A lysine in a loop of the target, a DUF2255 family protein from Lactobacillus, meets a 71-residue minibinder through packing, hydrogen bonds and a salt bridge all at once.

Target sequence: MTEWTSEELKDFADVEALQNRPYEDDGKTFEQDIPTWTVPAGGKLYVRGAKGGDTKWVAFGTKNGGQVAVNGKKYEVDYELVTGPAEIEAVTAAFKNKYPAGPILTMMTGKVAESATVKLVKR

Starting binder: MSIKELFEIFKYLLESVKDPEIVLRIVDKLVKKYGFSPADKEEFKELLRENYGEELTDAEIDMIASILFEQ

Here is the predicted structure of the unmutated complex.
């Protein structure tokens, strides 16, 4: 497990979205490549599935890992579902601090999205 | 169901129901039931731009569409 550096976390904090690229079962082909909101919190990096944990990207990411990209820099990551209530609450607070109030933030801080809080772990 | 019909339902719900999470849940069920193509998703983005382009940035439009059509 490789820790994110402060400089790496700042890169993610300063962009609206990372490129989110979970792998198919072959470990090489991306299941998708879409912009995804991201927040650093407590020295860790997180994303959320607004529709919950049963979506393809969460399922493939947690199974196969993937790649995330920011400002042309690419990182191989594992996707770990967060189950601890205190960690989930800290991530919700980080979303509210980074993103403006509105319908997208409401979706991302609702109970469904909270249940699909994903920690991105550098490989 | 056509993508234009889905958009009109989304617009009606968004303007009538003040809770975006409820709107997402209803629209998600419609997307799962009828299945829409990548071309449909692009058309939905254009409809968002036409109807909400003064309120939403292109990045916000992309994010809403990504959320709504995510499998």
């Amino acid at each position: 497990m490789t820790e994110w550096t402060s400089e790496e976390l700042k890169d993610f904090a300063d962009v609206e979205a990372l490129q989110n690229r979970p792998y198919e079962d072959d470990g090489k082909t991306f299941e998708q490549d879409i912009p995804t909101w991201t927040v650093p919190a407590g020295g860790k990096l997180y994303v959320r599935g607004a529709k919950g944990g049963d979506t393809k990207w969460v399922a493939f990411g947690t199974k196969n890992g993937g790649q995330v990209a920011v400002n042309g820099k690419k990182y191989e990551v594992d996707y770990e579902l967060v189950t601890g209530p205190a960690e989930i609450e800290a991530v919700t607070a980080a979303f509210k601090n980074k993103y403006p109030a509105g319908p997208i933030l409401t979706m991302m801080t609702g109970k469904v999205a909270e249940s699909a809080t994903v920690k991105l772990v550098k490989r | 169901m056509s993508i234009k019909e889905l958009f009109e339902i989304f617009k009606y719900l968004l303007e009538s129901v003040k809770d975006p999470e409820i709107v997402l849940r209803i629209v998600d069920k419609l997307v799962k039931k009828y299945g829409f193509s990548p071309a449909d998703k692009e058309e939905f983005k254009e409809l968002l731009r036409e109807n909400y382009g003064e309120e939403l940035t292109d990045a916000e439009i992309d994010m809403i569409a990504s959320i709504l059509f995510e499998q």

Nothing here is measured; every structure and outcome is a computed prediction. The lysine is target Lys51, and the site also includes a nonpolar patch at Pro103, Ile104 and Met107 and a strand at Ile34 to Thr36. The binder covers these mainly with helices 2 and 4. Each mutant is made from the current lead, the best binder so far.

The first mutant changes glutamate 21 to tyrosine in helix 2, where the glutamate rests against target Gly110. It is predicted to grip the target about as firmly as the starting design, which remains the lead. The ring touches target Val112 instead, while binder Pro20 loses target Met107, perhaps an even trade.

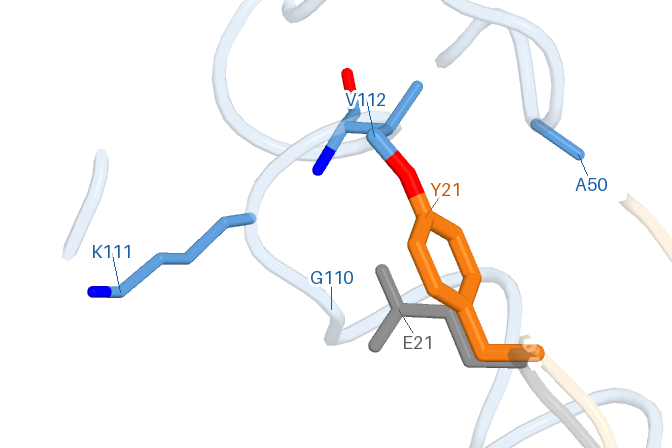
Glutamate 21 (gray) to tyrosine (orange), with target Gly110, Lys111 and Val112 (blue). Dashes in these pictures mark polar contacts in a single prediction; the text follows the consensus of the predictions, so the two can differ.

Isoleucine 64 to leucine alters a helix 4 residue lying against target Ile104. The prediction is far better binding, and this mutant becomes the lead. Leucine reaches both Ile104 and Met107 of the target, probably because branching farther from the backbone fits this nonpolar patch better.

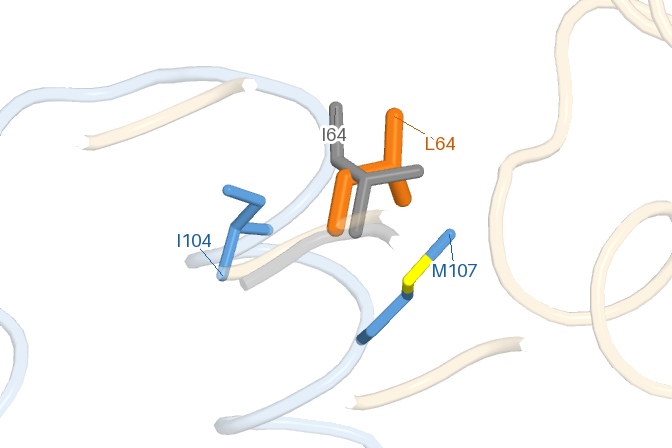
Isoleucine 64 to leucine, with target Ile104 and Met107.

Glutamate 21 to aspartate shortens a side chain that now hydrogen-bonds to the backbone of target Val112. The expected effect on affinity is detrimental. Aspartate bonds to the backbone of target Lys111 instead, and binder Pro20 and Gln71 lose contacts, suggesting that the binder shifts.

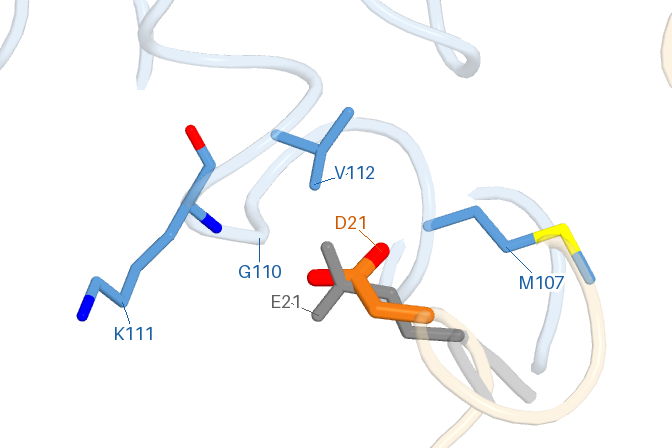
Glutamate 21 to aspartate, with target Lys111 and Val112.

Isoleucine 67 to lysine replaces a helix 4 residue that touches target Ala50 and hydrogen-bonds through its backbone to target Lys51. The modelled grip is far weaker. No reliable binding arrangement emerges, plausibly because a positive charge suits neither a nonpolar contact nor the neighboring target lysine.

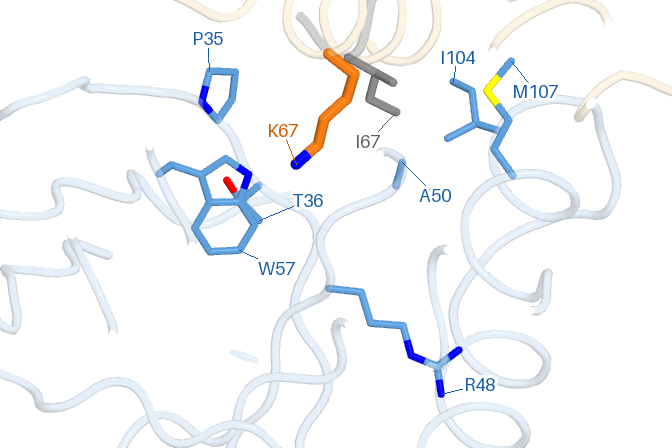
Isoleucine 67 to lysine, overlaid on the earlier design's pose, with target Ala50, Trp57 and Met107.

Aspartate 28 to tyrosine changes the helix 2 residue that forms the salt bridge with target Lys51. Computation suggests far poorer binding. The binder cannot be placed with confidence, and the likely cause is that a bulky neutral ring cannot replace the charge pair.

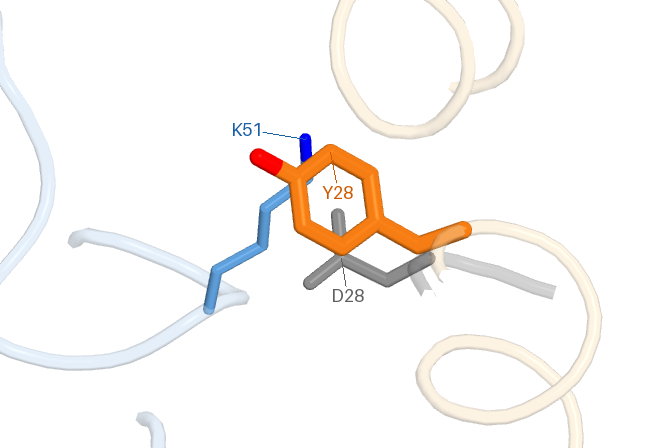
Aspartate 28 to tyrosine, with target Lys51.

Leucine 24 to methionine comes with methionine 63 to phenylalanine. The leucine, in helix 2, touches target Ala50, Lys51 and Met107; the methionine, in helix 4, touches target Pro35, Thr36, Trp37 and Ile104. Predicted affinity falls. Phe63 adds target Met108, but Met24 keeps only Met107, and binder Leu64 leaves the nonpolar patch. Disturbed packing may be responsible, though neither mutation is isolated.

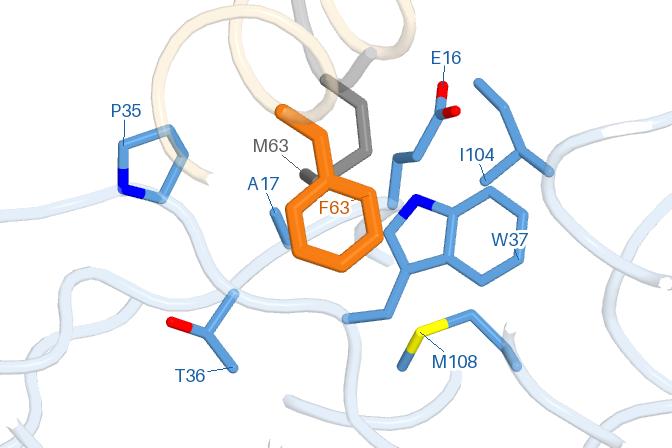
Methionine 63 to phenylalanine, with target Pro35, Trp37, Ile104 and Met108.

Glutamine 71 to tryptophan enlarges the terminal residue, which lies against target Lys56 and makes backbone hydrogen bonds to it and to target Gln32. This binder is expected to hold less firmly. Only the backbone bond to Lys56 survives, so the ring apparently cannot settle where glutamine does.

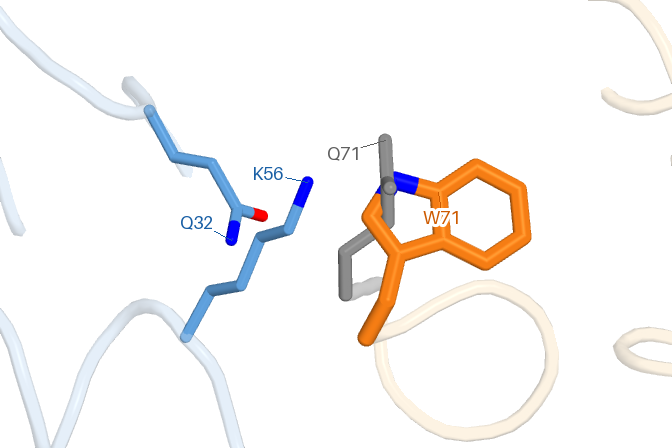
Glutamine 71 to tryptophan, with target Gln32 and Lys56.

Alanine 59 to valine modifies a helix 4 residue that just grazes target Glu16. Predicted binding improves, and Val59 joins Leu64 in the lead. Valine packs against Glu16, and binder Thr57 gains a hydrogen bond to the same glutamate. These gains seem to outweigh some packing lost by binder Leu24 and Met63.

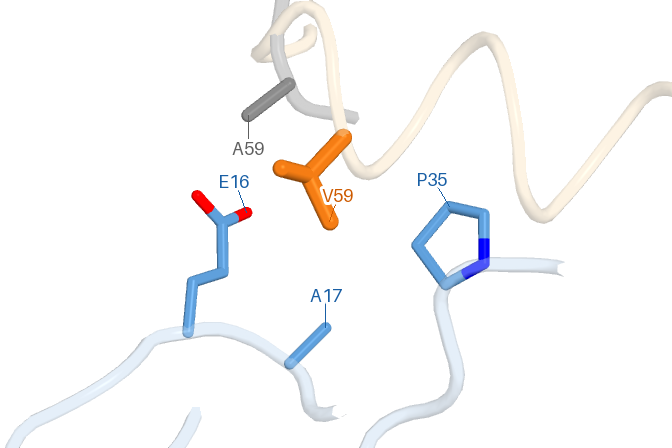
Alanine 59 to valine, with target Glu16, Ala17 and Pro35.

Serine 66 to threonine adds a methyl group where helix 4 meets target Ile34. The computed effect on affinity is unfavorable. Threonine still touches Ile34, so the contacts offer no explanation.

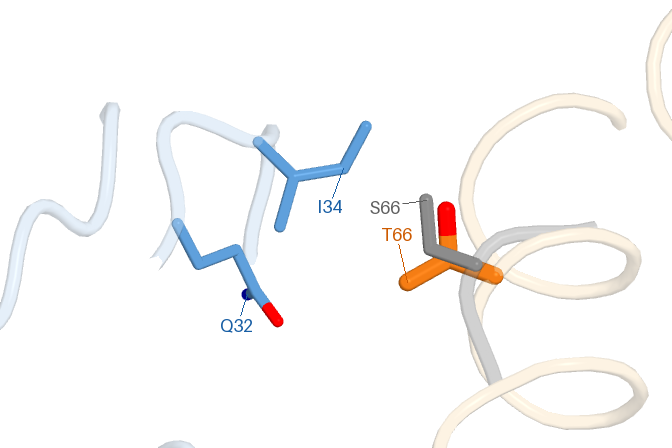
Serine 66 to threonine, with target Gln32 and Ile34.

The next mutant combines leucine 24 to phenylalanine, isoleucine 67 to leucine and glutamate 70 to arginine. The old residues touch, respectively, target Met107, target Ala50 and Lys51, and target Lys51 and Thr55. The predicted grip is far weaker. Positions 24 and 67 keep their partners, but Arg70 loses the glutamate's contacts and brings positive charge near Lys51. Repulsion is a plausible cause, although the three effects cannot be separated.

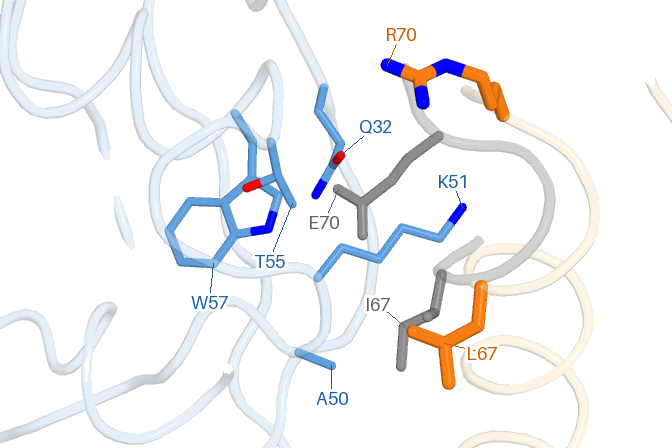
Isoleucine 67 to leucine and glutamate 70 to arginine, with target Ala50, Lys51 and Thr55.

Proline 20 to isoleucine, threonine 57 to leucine and glutamate 60 to glutamine also arrive together. The proline touches target Pro103, Thr106 and Met107, the threonine bonds to target Glu16, and the glutamate sits near Glu16 against target Trp37 and Ile104. Modelling suggests far poorer binding. With no dependable structure for the complex, the loss cannot be traced to any one mutation.

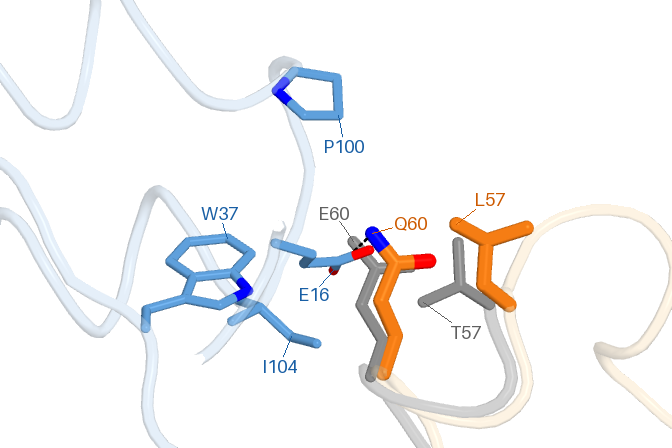
Glutamate 60 to glutamine and threonine 57 to leucine, with target Glu16, Trp37 and Ile104.

Leucine 64 to isoleucine restores the starting residue at a position now touching target Met107. The expected effect on affinity is detrimental. Isoleucine contacts target Ile104 instead, supporting the inference that leucine's advantage lies in reaching Met107.

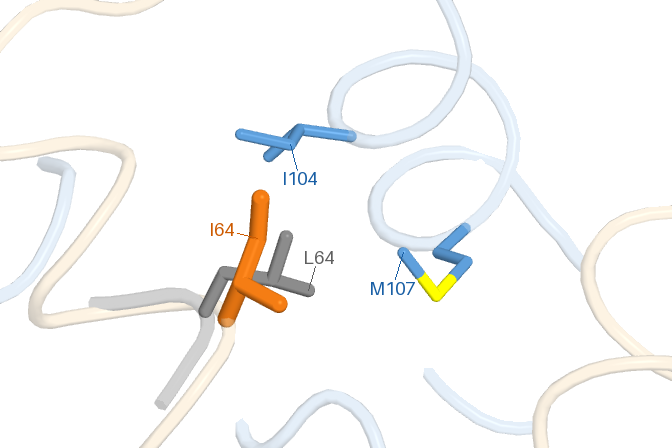
Leucine 64 to isoleucine, with target Ile104 and Met107.

Glutamate 60 to aspartate shortens the helix 4 acid that lies against target Trp37 and Ile104, near target Glu16. The mutant is predicted to grip less firmly. Aspartate loses Trp37 yet stays near Glu16, apparently giving up packing without escaping the like charge.

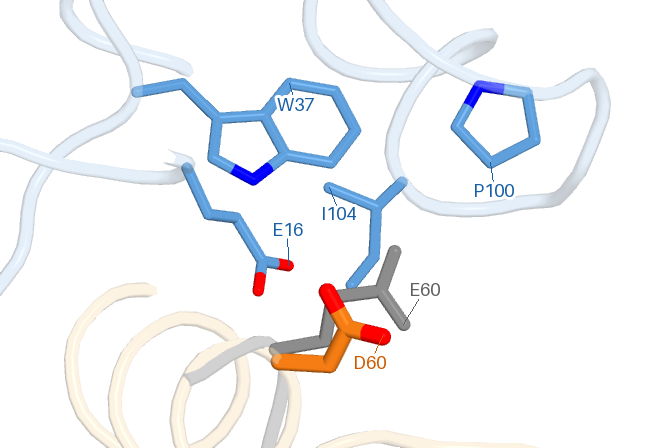
Glutamate 60 to aspartate, with target Glu16, Trp37 and Ile104.

Leucine 24 to methionine is now paired with glutamine 71 to asparagine; the old side chains touch target Met107 and Lys56, respectively. Computation points to poorer binding. Met24 keeps Met107, but binder Pro20 and Leu64 lose it, and Asn71 retains only the backbone bond to Lys56. Either loss of packing could matter.

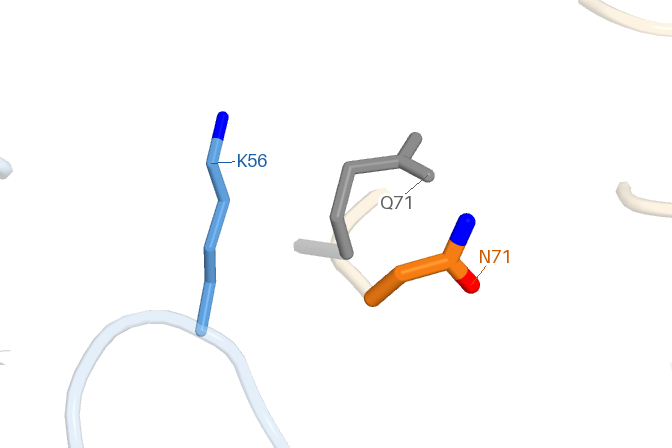
Glutamine 71 to asparagine, with target Lys56.

Threonine 57 to lysine changes a loop residue that touches and hydrogen-bonds to target Glu16. Predicted affinity declines. Despite its complementary charge, lysine finds no lasting contact, which suggests that a short hydrogen-bonding side chain suits this spot better.

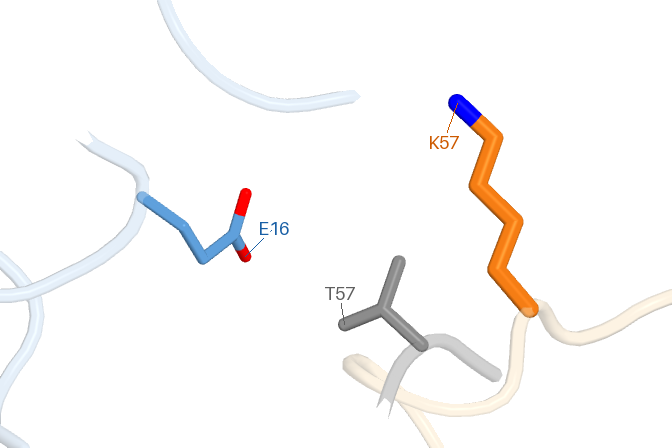
Threonine 57 to lysine, with target Glu16.

Another mutant combines leucine 56 to phenylalanine, threonine 57 to asparagine and serine 66 to histidine. The loop leucine only brushes target Ile104, the threonine bonds to target Glu16, and the serine touches target Ile34. The modelled grip is firmer, and all three mutations enter the lead. Phe56 covers target Pro103 and Ile104, Asn57 preserves the Glu16 bond, and His66 adds a hydrogen bond to target Gln32. Both rings may help by reaching more surface, but their contributions are not isolated.

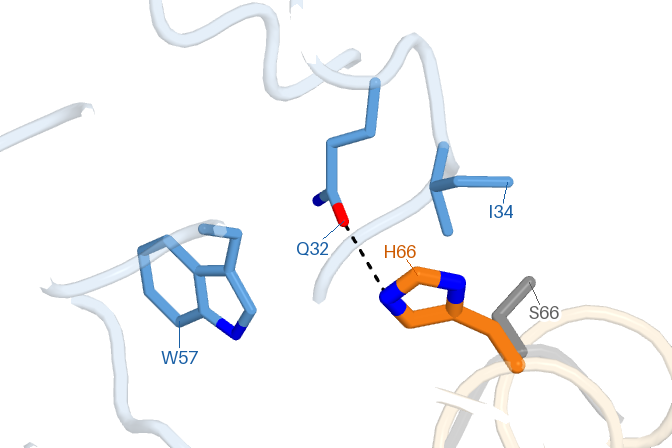
Serine 66 to histidine, with target Gln32, Ile34 and Trp57.

Isoleucine 22 to lysine accompanies histidine 66 to phenylalanine. The isoleucine, in helix 2, has no consistent target partner, while the histidine engages target Gln32 and Ile34. The prediction is better binding, and both mutations are kept. Phe66 gives up the hydrogen bond but lies against target Gln32, Ile34 and Trp57. This broader packing is the likelier cause, though Lys22, also without a stable partner, could act indirectly.

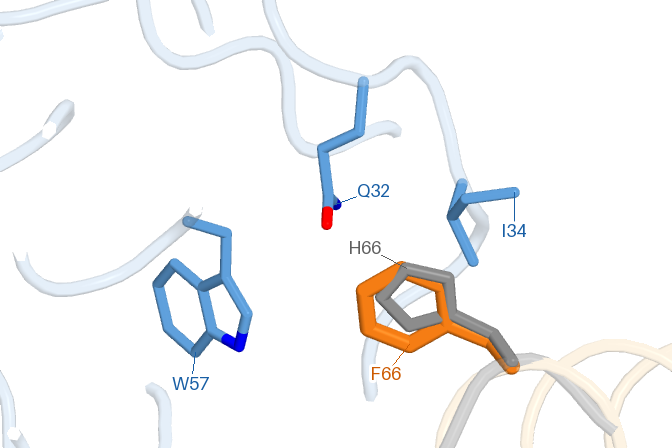
Histidine 66 to phenylalanine, with target Gln32, Ile34 and Trp57.

Aspartate 62 to glutamate comes with glutamine 71 to aspartate. The helix 4 aspartate touches target Pro35, and the glutamine both touches and bonds to target Lys56. The expected effect on affinity is detrimental. Both packing contacts persist, but the backbone bond to Lys56 disappears, as does that from binder Leu68 to target Lys51. The end of the chain may sit less well, though either mutation could be responsible.

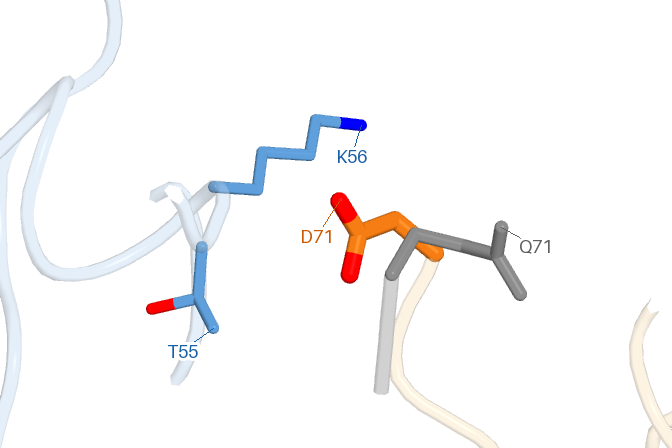
Glutamine 71 to aspartate, with target Thr55 and Lys56.

The best design overall carries Lys22, Phe56, Asn57, Val59, Leu64 and Phe66, and is predicted to bind far better than the start.

Final binder: MSIKELFEIFKYLLESVKDPEKVLRIVDKLVKKYGFSPADKEEFKELLRENYGEEFNDVEIDMLAFILFEQ

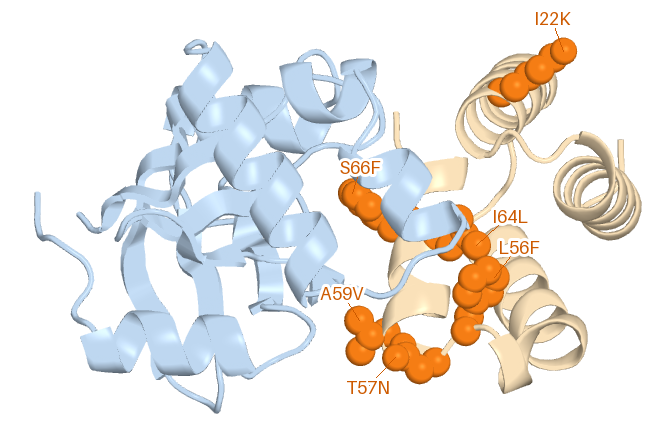
The final complex, with the target pale blue, the binder pale orange and side chains that differ from the start as orange spheres.

For this target, the predictions favor a binder that surrounds target Lys51 with acidic side chains at positions 28 and 70, nonpolar ones at 24 and 67, and backbone hydrogen-bond partners. Over the target's nonpolar patch they favor binder Pro20, Phe56 and especially Leu64, whose benefit is seen in isolation. Beside target Glu16 they favor valine at 59 and a short hydrogen-bonding residue at 57. Against target Ile34 and Trp57 an aromatic ring at 66 appears preferred, although it is tested only alongside other mutations.

The predictions disfavor positive charge near target Lys51 and loss of its salt bridge, as well as shortening binder Glu21 or Glu60 and the replacements tried for binder Gln71. Even conservative substitutions change predicted binding here, so a side chain's length and branching deserve as much attention as its chemical class.